# Antibody interface design against TusB

The target is protein TusB from *Candidatus* Erwinia haradaeae.

Target sequence: MLHTISRSPFYCDFPAILRLMSAGDDVLLLEDGVLSAIQGAETLKGLLNIMISLYILKEDLIARGLLIYISPQAQVISYDGFIELKIQHAQQISW

Starting antibody Fv, numbered sequentially along each chain: VH: EVQLQQSGAELVKPGASVKLSCTASGFKYDDPQLHWVKQRPEKGLEWIGRIQIYFGLAKYDPKFQDKATITADTSSNTAYLQLSSLTSEDTAVYYCAGFYKSGLGYWGQGTTLTVSS VL: DIQMTQSPASLSASVGETVTITCRASGNINNPLAWYQQKQGKSPQLLVYNTAVLADGVPSRFSGSGSGTQYSLKINSLQPEDFGSYYCQHDYEDPWTFGGGTKLEIK

In silico complex, binder last:
């Protein structure tokens, strides 16, 4: 299953979102959702604890000046990579 | 298709330096994070470090910080491993590997380095 | 730095047997553990990531488990192609250290 998070963890119930994820799910961070994967963040710790694969849209990192602050445990992808990731998943949830 | 192509085998003298390369192809949609791994004969795998090619930011295992320098060329999607002050303990196969799905999912063929007087 | 202690260092088994390889971390690694298989003369291949998730194309006879500091790879009903070396690796924090390896030999 693919989970897409586009909202800042400061403006949503992030713990509730995490409870709906399962090990082996893919998680894609877009827009302000990329803030969830800053190295050292409690939100990142929560994501990694549920054994998901984490992806981040490069364009949203560049727009926010966050490229060097993002966890090495996340895979940085282009917009074309984002489309390819969505094509690979029959079931998707947007948050 | 993702491929990691490493440079050819090297035979060098003690005290010299060598620069190994790893070129990533098929990563059209990702910015590669490449890792370097050492394997001595009859030994296990040792993590040397990594680089995010787009940023050029390298990180190392502390035990390799004075031995290894990892750099990248974004225009060619190539990472480099430079090893300095070579000794016989540097004789090994050196792998590059690409981060994918929370693991090192892509591996190059390895480069054999022989340090011999 | 977190050290990975892998055991056993070597293991002899017959085709059809079930074997278990373990890794112990020197500190909690919060489940980002991978397992790699390396056949003689070949590059390593990712087998399991995130402790328990099989990489694409990996047979279901492989399974990973664990939490905290204790992790295991189980291989049910060994096949001839399963002989080789196995390594665990954590990616919880730098450095991303490997275990010492397990050489799995026929018989």
């Amino acid at each position: 299953m693919l989970h897409t998070i586009s909202r800042s963890p400061f403006y949503c119930d992030f713990p509730a979102i995490l409870r709906l994820m399962s090990a082996g799910d893919d998680v894609l961070l877009l827009e302000d959702g990329v803030l969830s994967a800053i190295q050292g963040a409690e939100t990142l710790k929560g994501l990694l604890n549920i054994m998901i694969s984490l992806y981040i849209l490069k364009e949203d990192l560049i727009a926010r000046g966050l490229l060097i602050y993002i966890s090495p445990q996340a895979q940085v992808i282009s917009y074309d990579g984002f489309i390819e990731l969505k094509i690979q998943h029959a079931q998707q949830i947007s948050w | 298709e993702v491929q990691l192509q490493q440079s050819g085998a090297e035979l060098v003298k003690p005290g010299a330096s060598v620069k190994l390369s790893c070129t990533a192809s098929g990563f059209k949609y990702d910015d590669p994070q490449l890792h370097w791994v050492k394997q001595r004969p009859e030994k296990g795998l040792e993590w040397i470090g990594r680089i995010q090619i787009y940023f050029g930011l390298a990180k190392y295992d502390p035990k390799f910080q004075d031995k290894a320098t990892i750099t990248a060329d974004t225009s060619s999607n190539t990472a480099y491993l430079q090893l300095s002050s070579l000794t016989s303990e540097d004789t090994a196969v050196y792998y590059c590997a690409g981060f994918y799905k929370s693991g090192l999912g892509y591996w190059g063929q390895g480069t054999t380095l022989t340090v011999s007087s | 730095d977190i050290q990975m202690t892998q055991s056993p260092a070597s293991l002899s088994a017959s085709v059809g047997e079930t074997v278990t390889i373990t890794c112990r971390a020197s500190g909690n690694i919060n489940n980002p553990l991978a397992w790699y298989q390396q056949k003689q003369g070949k590059s390593p291949q990712l087998l399991v990531y995130n402790t328990a998730v099989l990489a694409d194309g990996v047979p279901s006879r492989f399974s990973g488990s664990g939490s905290g500091t204790q992790y295991s790879l189980k291989i049910n009903s060994l096949q001839p192609e399963d002989f080789g070396s196995y390594y665990c690796q954590h990616d919880y924090e730098d450095p991303w250290t490997f275990g010492g390896g397990t050489k799995l030999e026929i018989k």

All structures and binding outcomes here come from computational prediction; none has been measured experimentally.

## 1. VL N30→Y

The first candidate makes VL N30→Y in CDR-L1, and predicted binding improves. Asparagine lay against the target's N49, whereas tyrosine reaches its helical K45 and L48. The ring plausibly covers their nonpolar carbons better. Contacts elsewhere shift too, and the edit is carried forward.

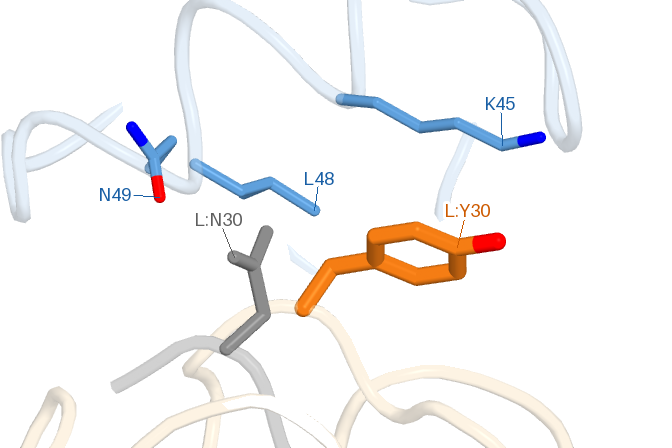
VL N30→Y near target K45, L48 and N49, with the old side chain gray, the new orange and the target blue. These views use one predicted model apiece and draw its polar contacts as dashes; the text goes by what most predictions agree on, which may be fewer bonds.

## 2. VH R50→L, VL T51→W, VL Y92→H

Together, these edits reduce predicted binding relative to the best design so far. VH L50 sits closer against target P72, and VL W51 still meets target M51. In CDR-L3, histidine trades tyrosine's contacts with target Q39 and L48 for a backbone hydrogen bond to Q73. Uncovering leucine may cost something, but no edit is isolated.

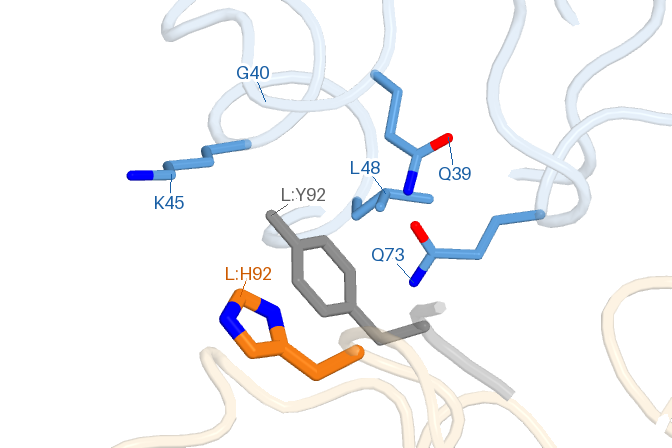
VL Y92→H with target Q39, G40, K45, L48 and Q73.

## 3. VL N50→T

With VL N50→T in CDR-L2, predicted binding is essentially unchanged. Threonine keeps the contact with target M51 but loses the hydrogen bond to the I52 backbone. That bond seems dispensable, or offset by new contacts elsewhere. Asparagine stays.

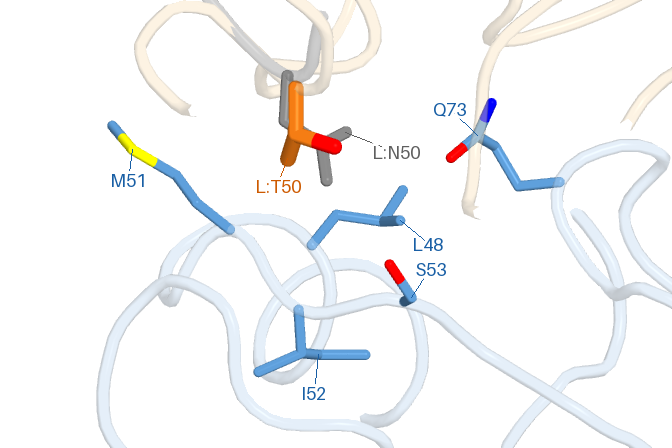
VL N50→T with target L48, M51, I52, S53 and Q73.

## 4. VH Y29→F

VH Y29→F in CDR-H1 leaves predicted binding about the same. Both rings rest on target Y55 and G81, and phenylalanine adds I77. The hydroxyl appears to matter little here, and the edit is not kept.

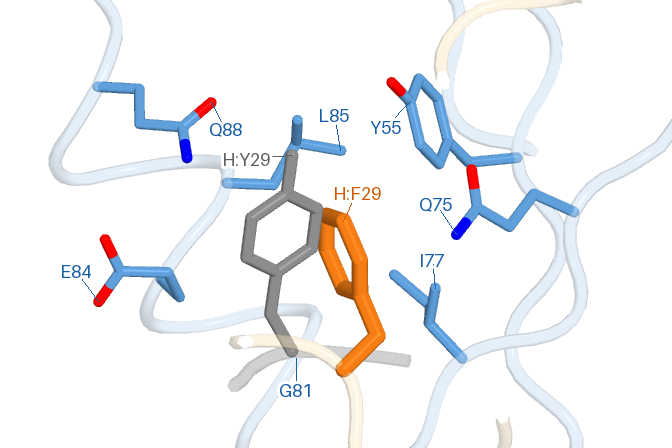
VH Y29→F among target Y55, I77, G81 and their neighbors.

## 5. VH Y54→H, VH K101→S, VL Y30→M

Predicted binding falls sharply with this combination. VH H54 only grazes target K58, where tyrosine rested. VH S101 gives up a salt bridge to target D26 and makes a backbone hydrogen bond to Q75. VL M30 loses the ring's packing on target K45 and L48. Any of these losses could contribute.

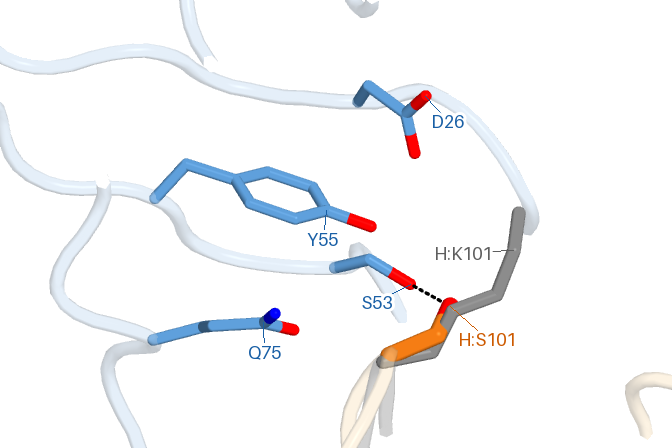
VH K101→S with target D26, S53, Y55 and Q75.

## 6. VH S102→G, VL D91→T

This pair, in CDR-H3 and CDR-L3, improves predicted binding. Glycine sheds serine's faint contacts with target I52 and S53, while threonine preserves both of aspartate's hydrogen bonds to target Q73. Elsewhere, VH Y29 and VH Q33 gain hydrogen bonds to the target backbone. Less bulk or less charge near Q73 may let the loops settle. Both edits are carried forward.

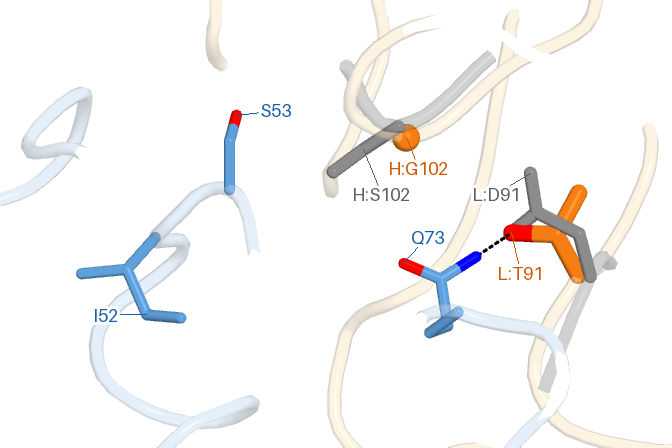
VL D91→T and VH S102→G near target I52, S53 and Q73.

## 7. VH D31→N, VL V53→I, VL T91→S

These edits make no appreciable difference to predicted binding. VH N31 loses a backbone hydrogen bond with target V76, the longer VL I53 reaches target A23, and VL S91 retains the bonds to target Q73. Gains and losses may cancel, and none of the edits is adopted here.

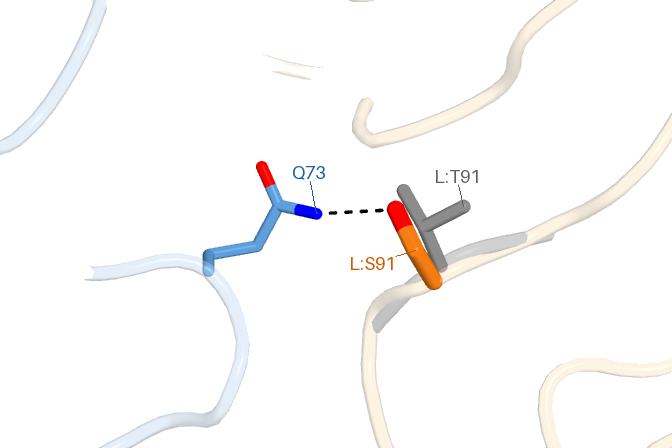
VL T91→S beside target Q73.

## 8. VH Y29→D, VH F99→I

Replacing these two aromatics reduces predicted binding. VH D29 still hydrogen-bonds to target S78 and touches I77, but leaves the helical D80, G81 and E84, an acidic patch likely to disfavor aspartate. VH I99 keeps target Q75 but loses Q73. Either missing ring could be responsible.

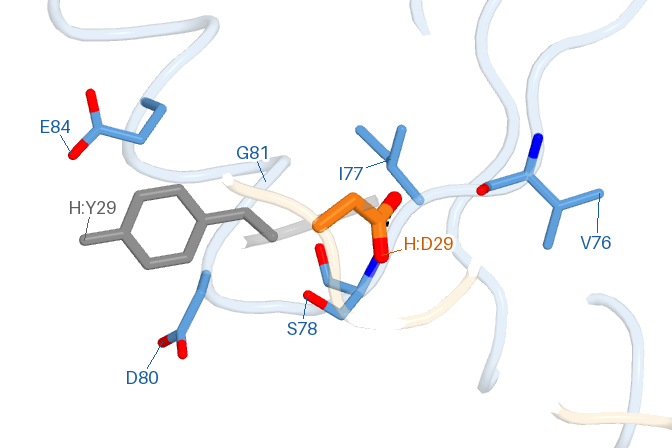
VH Y29→D with target V76, I77, S78, D80, G81 and E84.

## 9. VH Q33→W, VH F99→E, VL P32→T

This candidate also has reduced predicted binding. VH W33 forfeits the hydrogen bond to the target's P72 backbone, and VH E99 loses phenylalanine's close fit against Q73 and Q75. VL T32 touches target L48 and Q73 as proline did. The VH losses offer an explanation, though neither is tested alone.

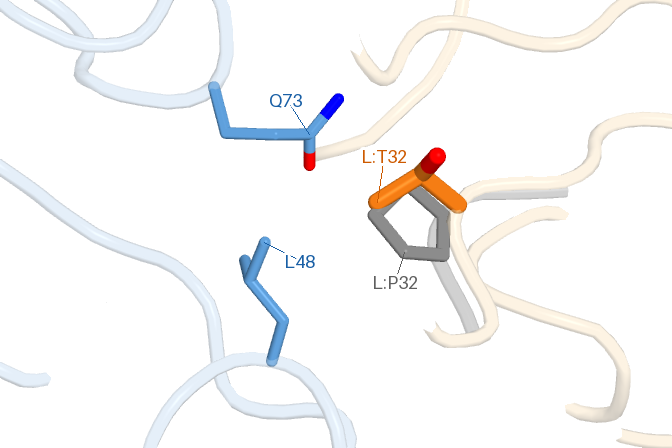
VL P32→T with target L48 and Q73.

## 10. VH G102→H, VL P32→Y

Enlarging both residues greatly reduces predicted binding. Histidine meets target Q73 and hydrogen-bonds to the I52 backbone; tyrosine bonds to the L48 backbone but leaves Q73. Meanwhile, VL Y30 and VL N31 lose contacts with target K45 and N49. The added bulk may displace neighbors that matter more than the new bonds.

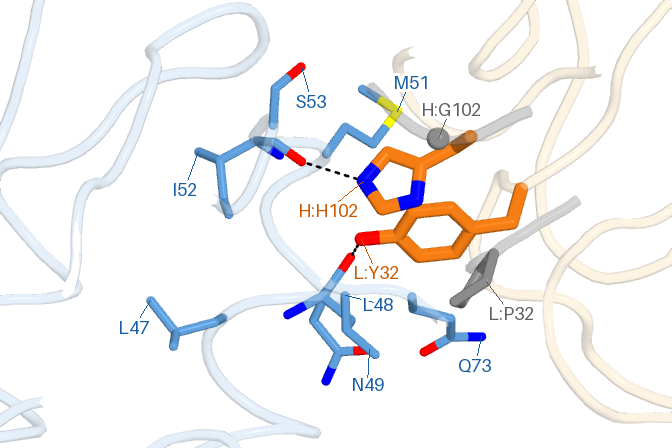
VL P32→Y and VH G102→H near target L48, I52, Q73 and their neighbors.

## 11. VL P32→A, VL V53→I, VL T91→S

Predicted binding improves with these edits. Alanine withdraws from target L48 and only brushes Q73, while VL Y30 and VL N31 gain packing on target N49. VL I53 reaches target A23, and VL S91 holds the Q73 bonds.

The last two edits brought no gain alongside VH D31→N in candidate 7. This suggests, without isolating it, that alanine helps by letting CDR-L1 settle. All three are carried forward.

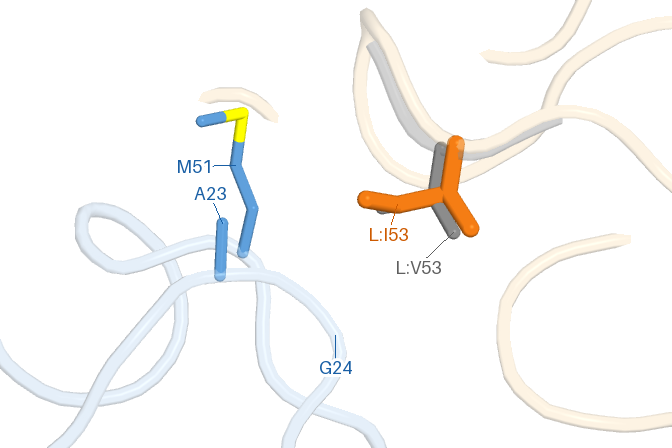
VL V53→I with target A23, G24 and M51.

## 12. VL Y30→R

VL Y30→R causes a large drop in predicted binding. Arginine still lies against target K45, but loses N49 and brings two positive charges together. Repulsion and the loss of the ring are both plausible causes, so tyrosine stays.

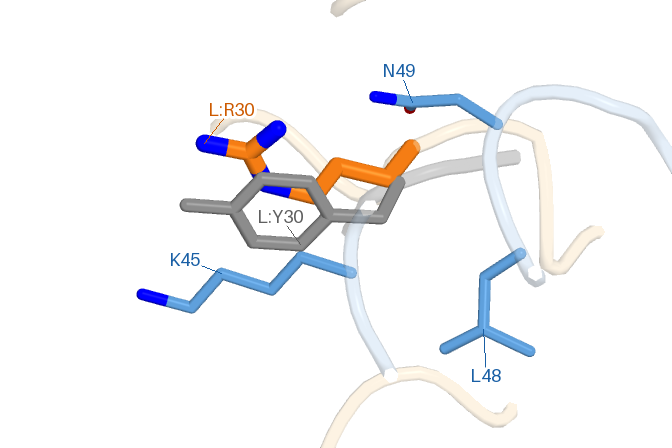
VL Y30→R with target K45, L48 and N49.

## 13. VH D31→F

Predicted binding holds steady after VH D31→F in CDR-H1. Phenylalanine preserves the backbone hydrogen bond with target V76 and spreads onto K58, I77 and S78. Neighboring VH D30 loses its hold on target Q75, perhaps cancelling the benefit. The edit is not kept.

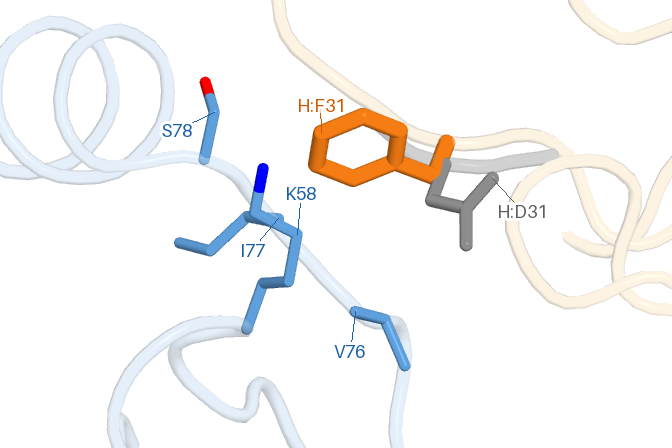
VH D31→F with target K58, V76, I77 and S78.

## 14. VH F99→Y, VL S91→N

This pair leaves predicted binding much as it was. Tyrosine keeps the ring against target Q73 and Q75 and adds a hydrogen bond to the Q73 backbone. Asparagine bonds to Q73 as serine did. The existing interactions survive, but the extra bond brings no evident gain, and neither edit is retained.

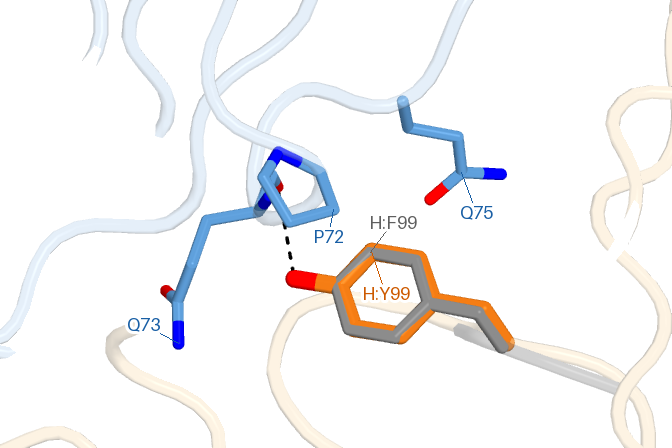
VH F99→Y with target P72, Q73 and Q75.

## 15. VL A32→E

VL A32→E reduces predicted binding. Glutamate adds packing on target L48 and Q73 and a hydrogen bond to Q73, while VL N31 loses packing on target N49. Crowding the loop, or partly burying a charge beside leucine, may outweigh the new contacts. Alanine stays.

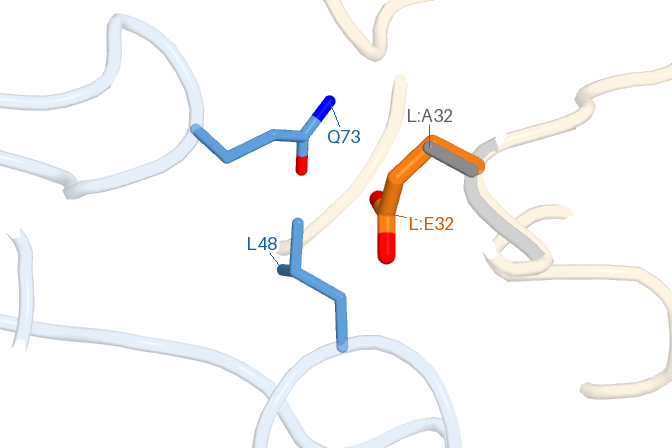
VL A32→E with target L48 and Q73.

## 16. VL I53→M

There is little change in predicted binding with VL I53→M in CDR-L2. Methionine keeps isoleucine's contact with target A23 and adds G24. This loop seems to accept either nonpolar side chain, and isoleucine remains.

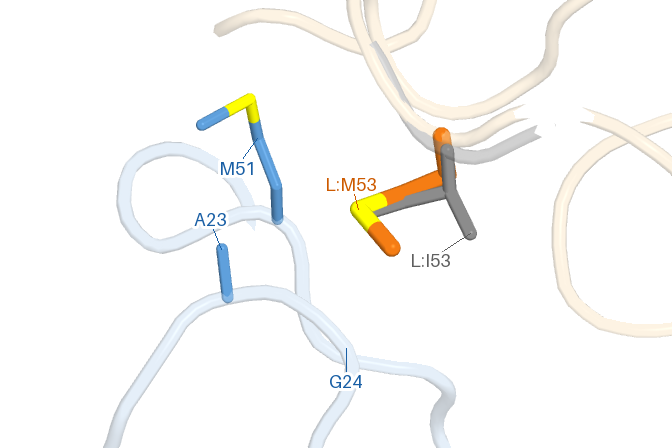
VL I53→M with target A23, G24 and M51.

## 17. VH D31→N

On its own, VH D31→N leaves predicted binding effectively unchanged. Asparagine loses aspartate's contacts with target V76 and finds no stable partner, while VH Y29 and VH F55 gain contacts with target Q88 and V76, respectively. CDR-H1 appears able to rearrange at little cost. The edit is not kept.

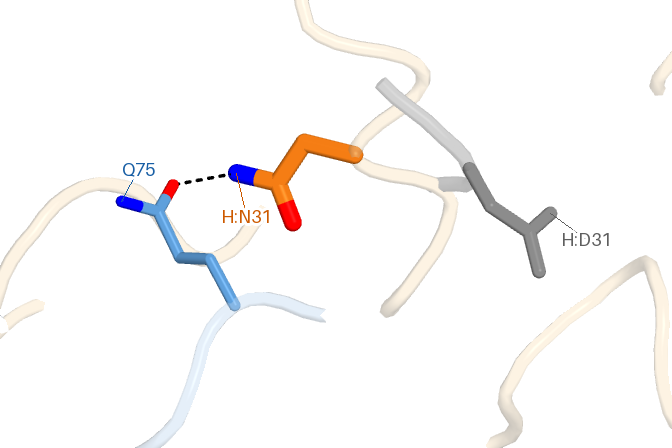
VH D31→N near target Q75, with the old binder laid onto the new pose.

## What the target wants from a binder

Candidate 11 is the best design overall, with a confidently modelled interface and far better predicted binding than the start. It carries VH S102→G, VL N30→Y, VL P32→A, VL V53→I and VL D91→S.

Final design: VH: EVQLQQSGAELVKPGASVKLSCTASGFKYDDPQLHWVKQRPEKGLEWIGRIQIYFGLAKYDPKFQDKATITADTSSNTAYLQLSSLTSEDTAVYYCAGFYKGGLGYWGQGTTLTVSS VL: DIQMTQSPASLSASVGETVTITCRASGNIYNALAWYQQKQGKSPQLLVYNTAILADGVPSRFSGSGSGTQYSLKINSLQPEDFGSYYCQHSYEDPWTFGGGTKLEIK

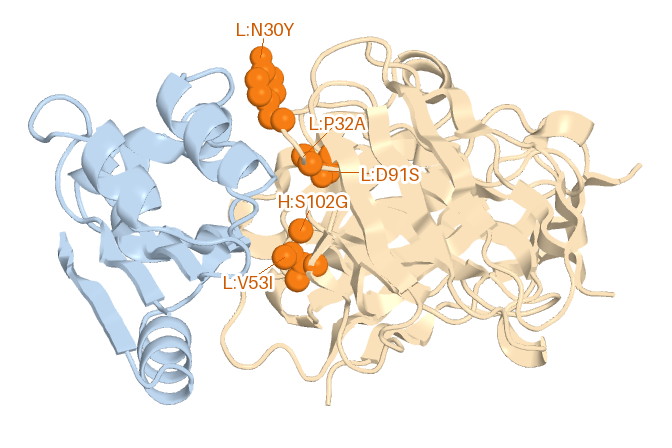
The final complex, with the target pale blue, the binder pale orange and side chains that differ from the start as orange spheres.

The predictions most clearly favor tyrosine at VL 30, against the target helix bearing K45 and N49. They also favor small residues near target Q73: alanine at VL 32 and, on evidence from combined edits only, glycine at VH 102. VL 91 keeps its hydrogen bonds to Q73 with every small polar residue tried.

Aromatics appear to suit VH 29 by target G81, VH 99 over Q73 and Q75, VH 54 on K58 and VL 92 on L48, although these rings were only removed in combined edits. In the final model, VH F55 and VH L57 also cover the target's nonpolar patch around L67, and VH Q33 bonds to the P72 backbone. VH 31, VL 50 and VL 53 tolerate the substitutions tried.

The predictions argue against positive charge beside target K45, bulky or charged residues at VL 32, and stripping rings from the interface. An added contact is no guarantee of better predicted binding, especially when neighboring residues lose theirs.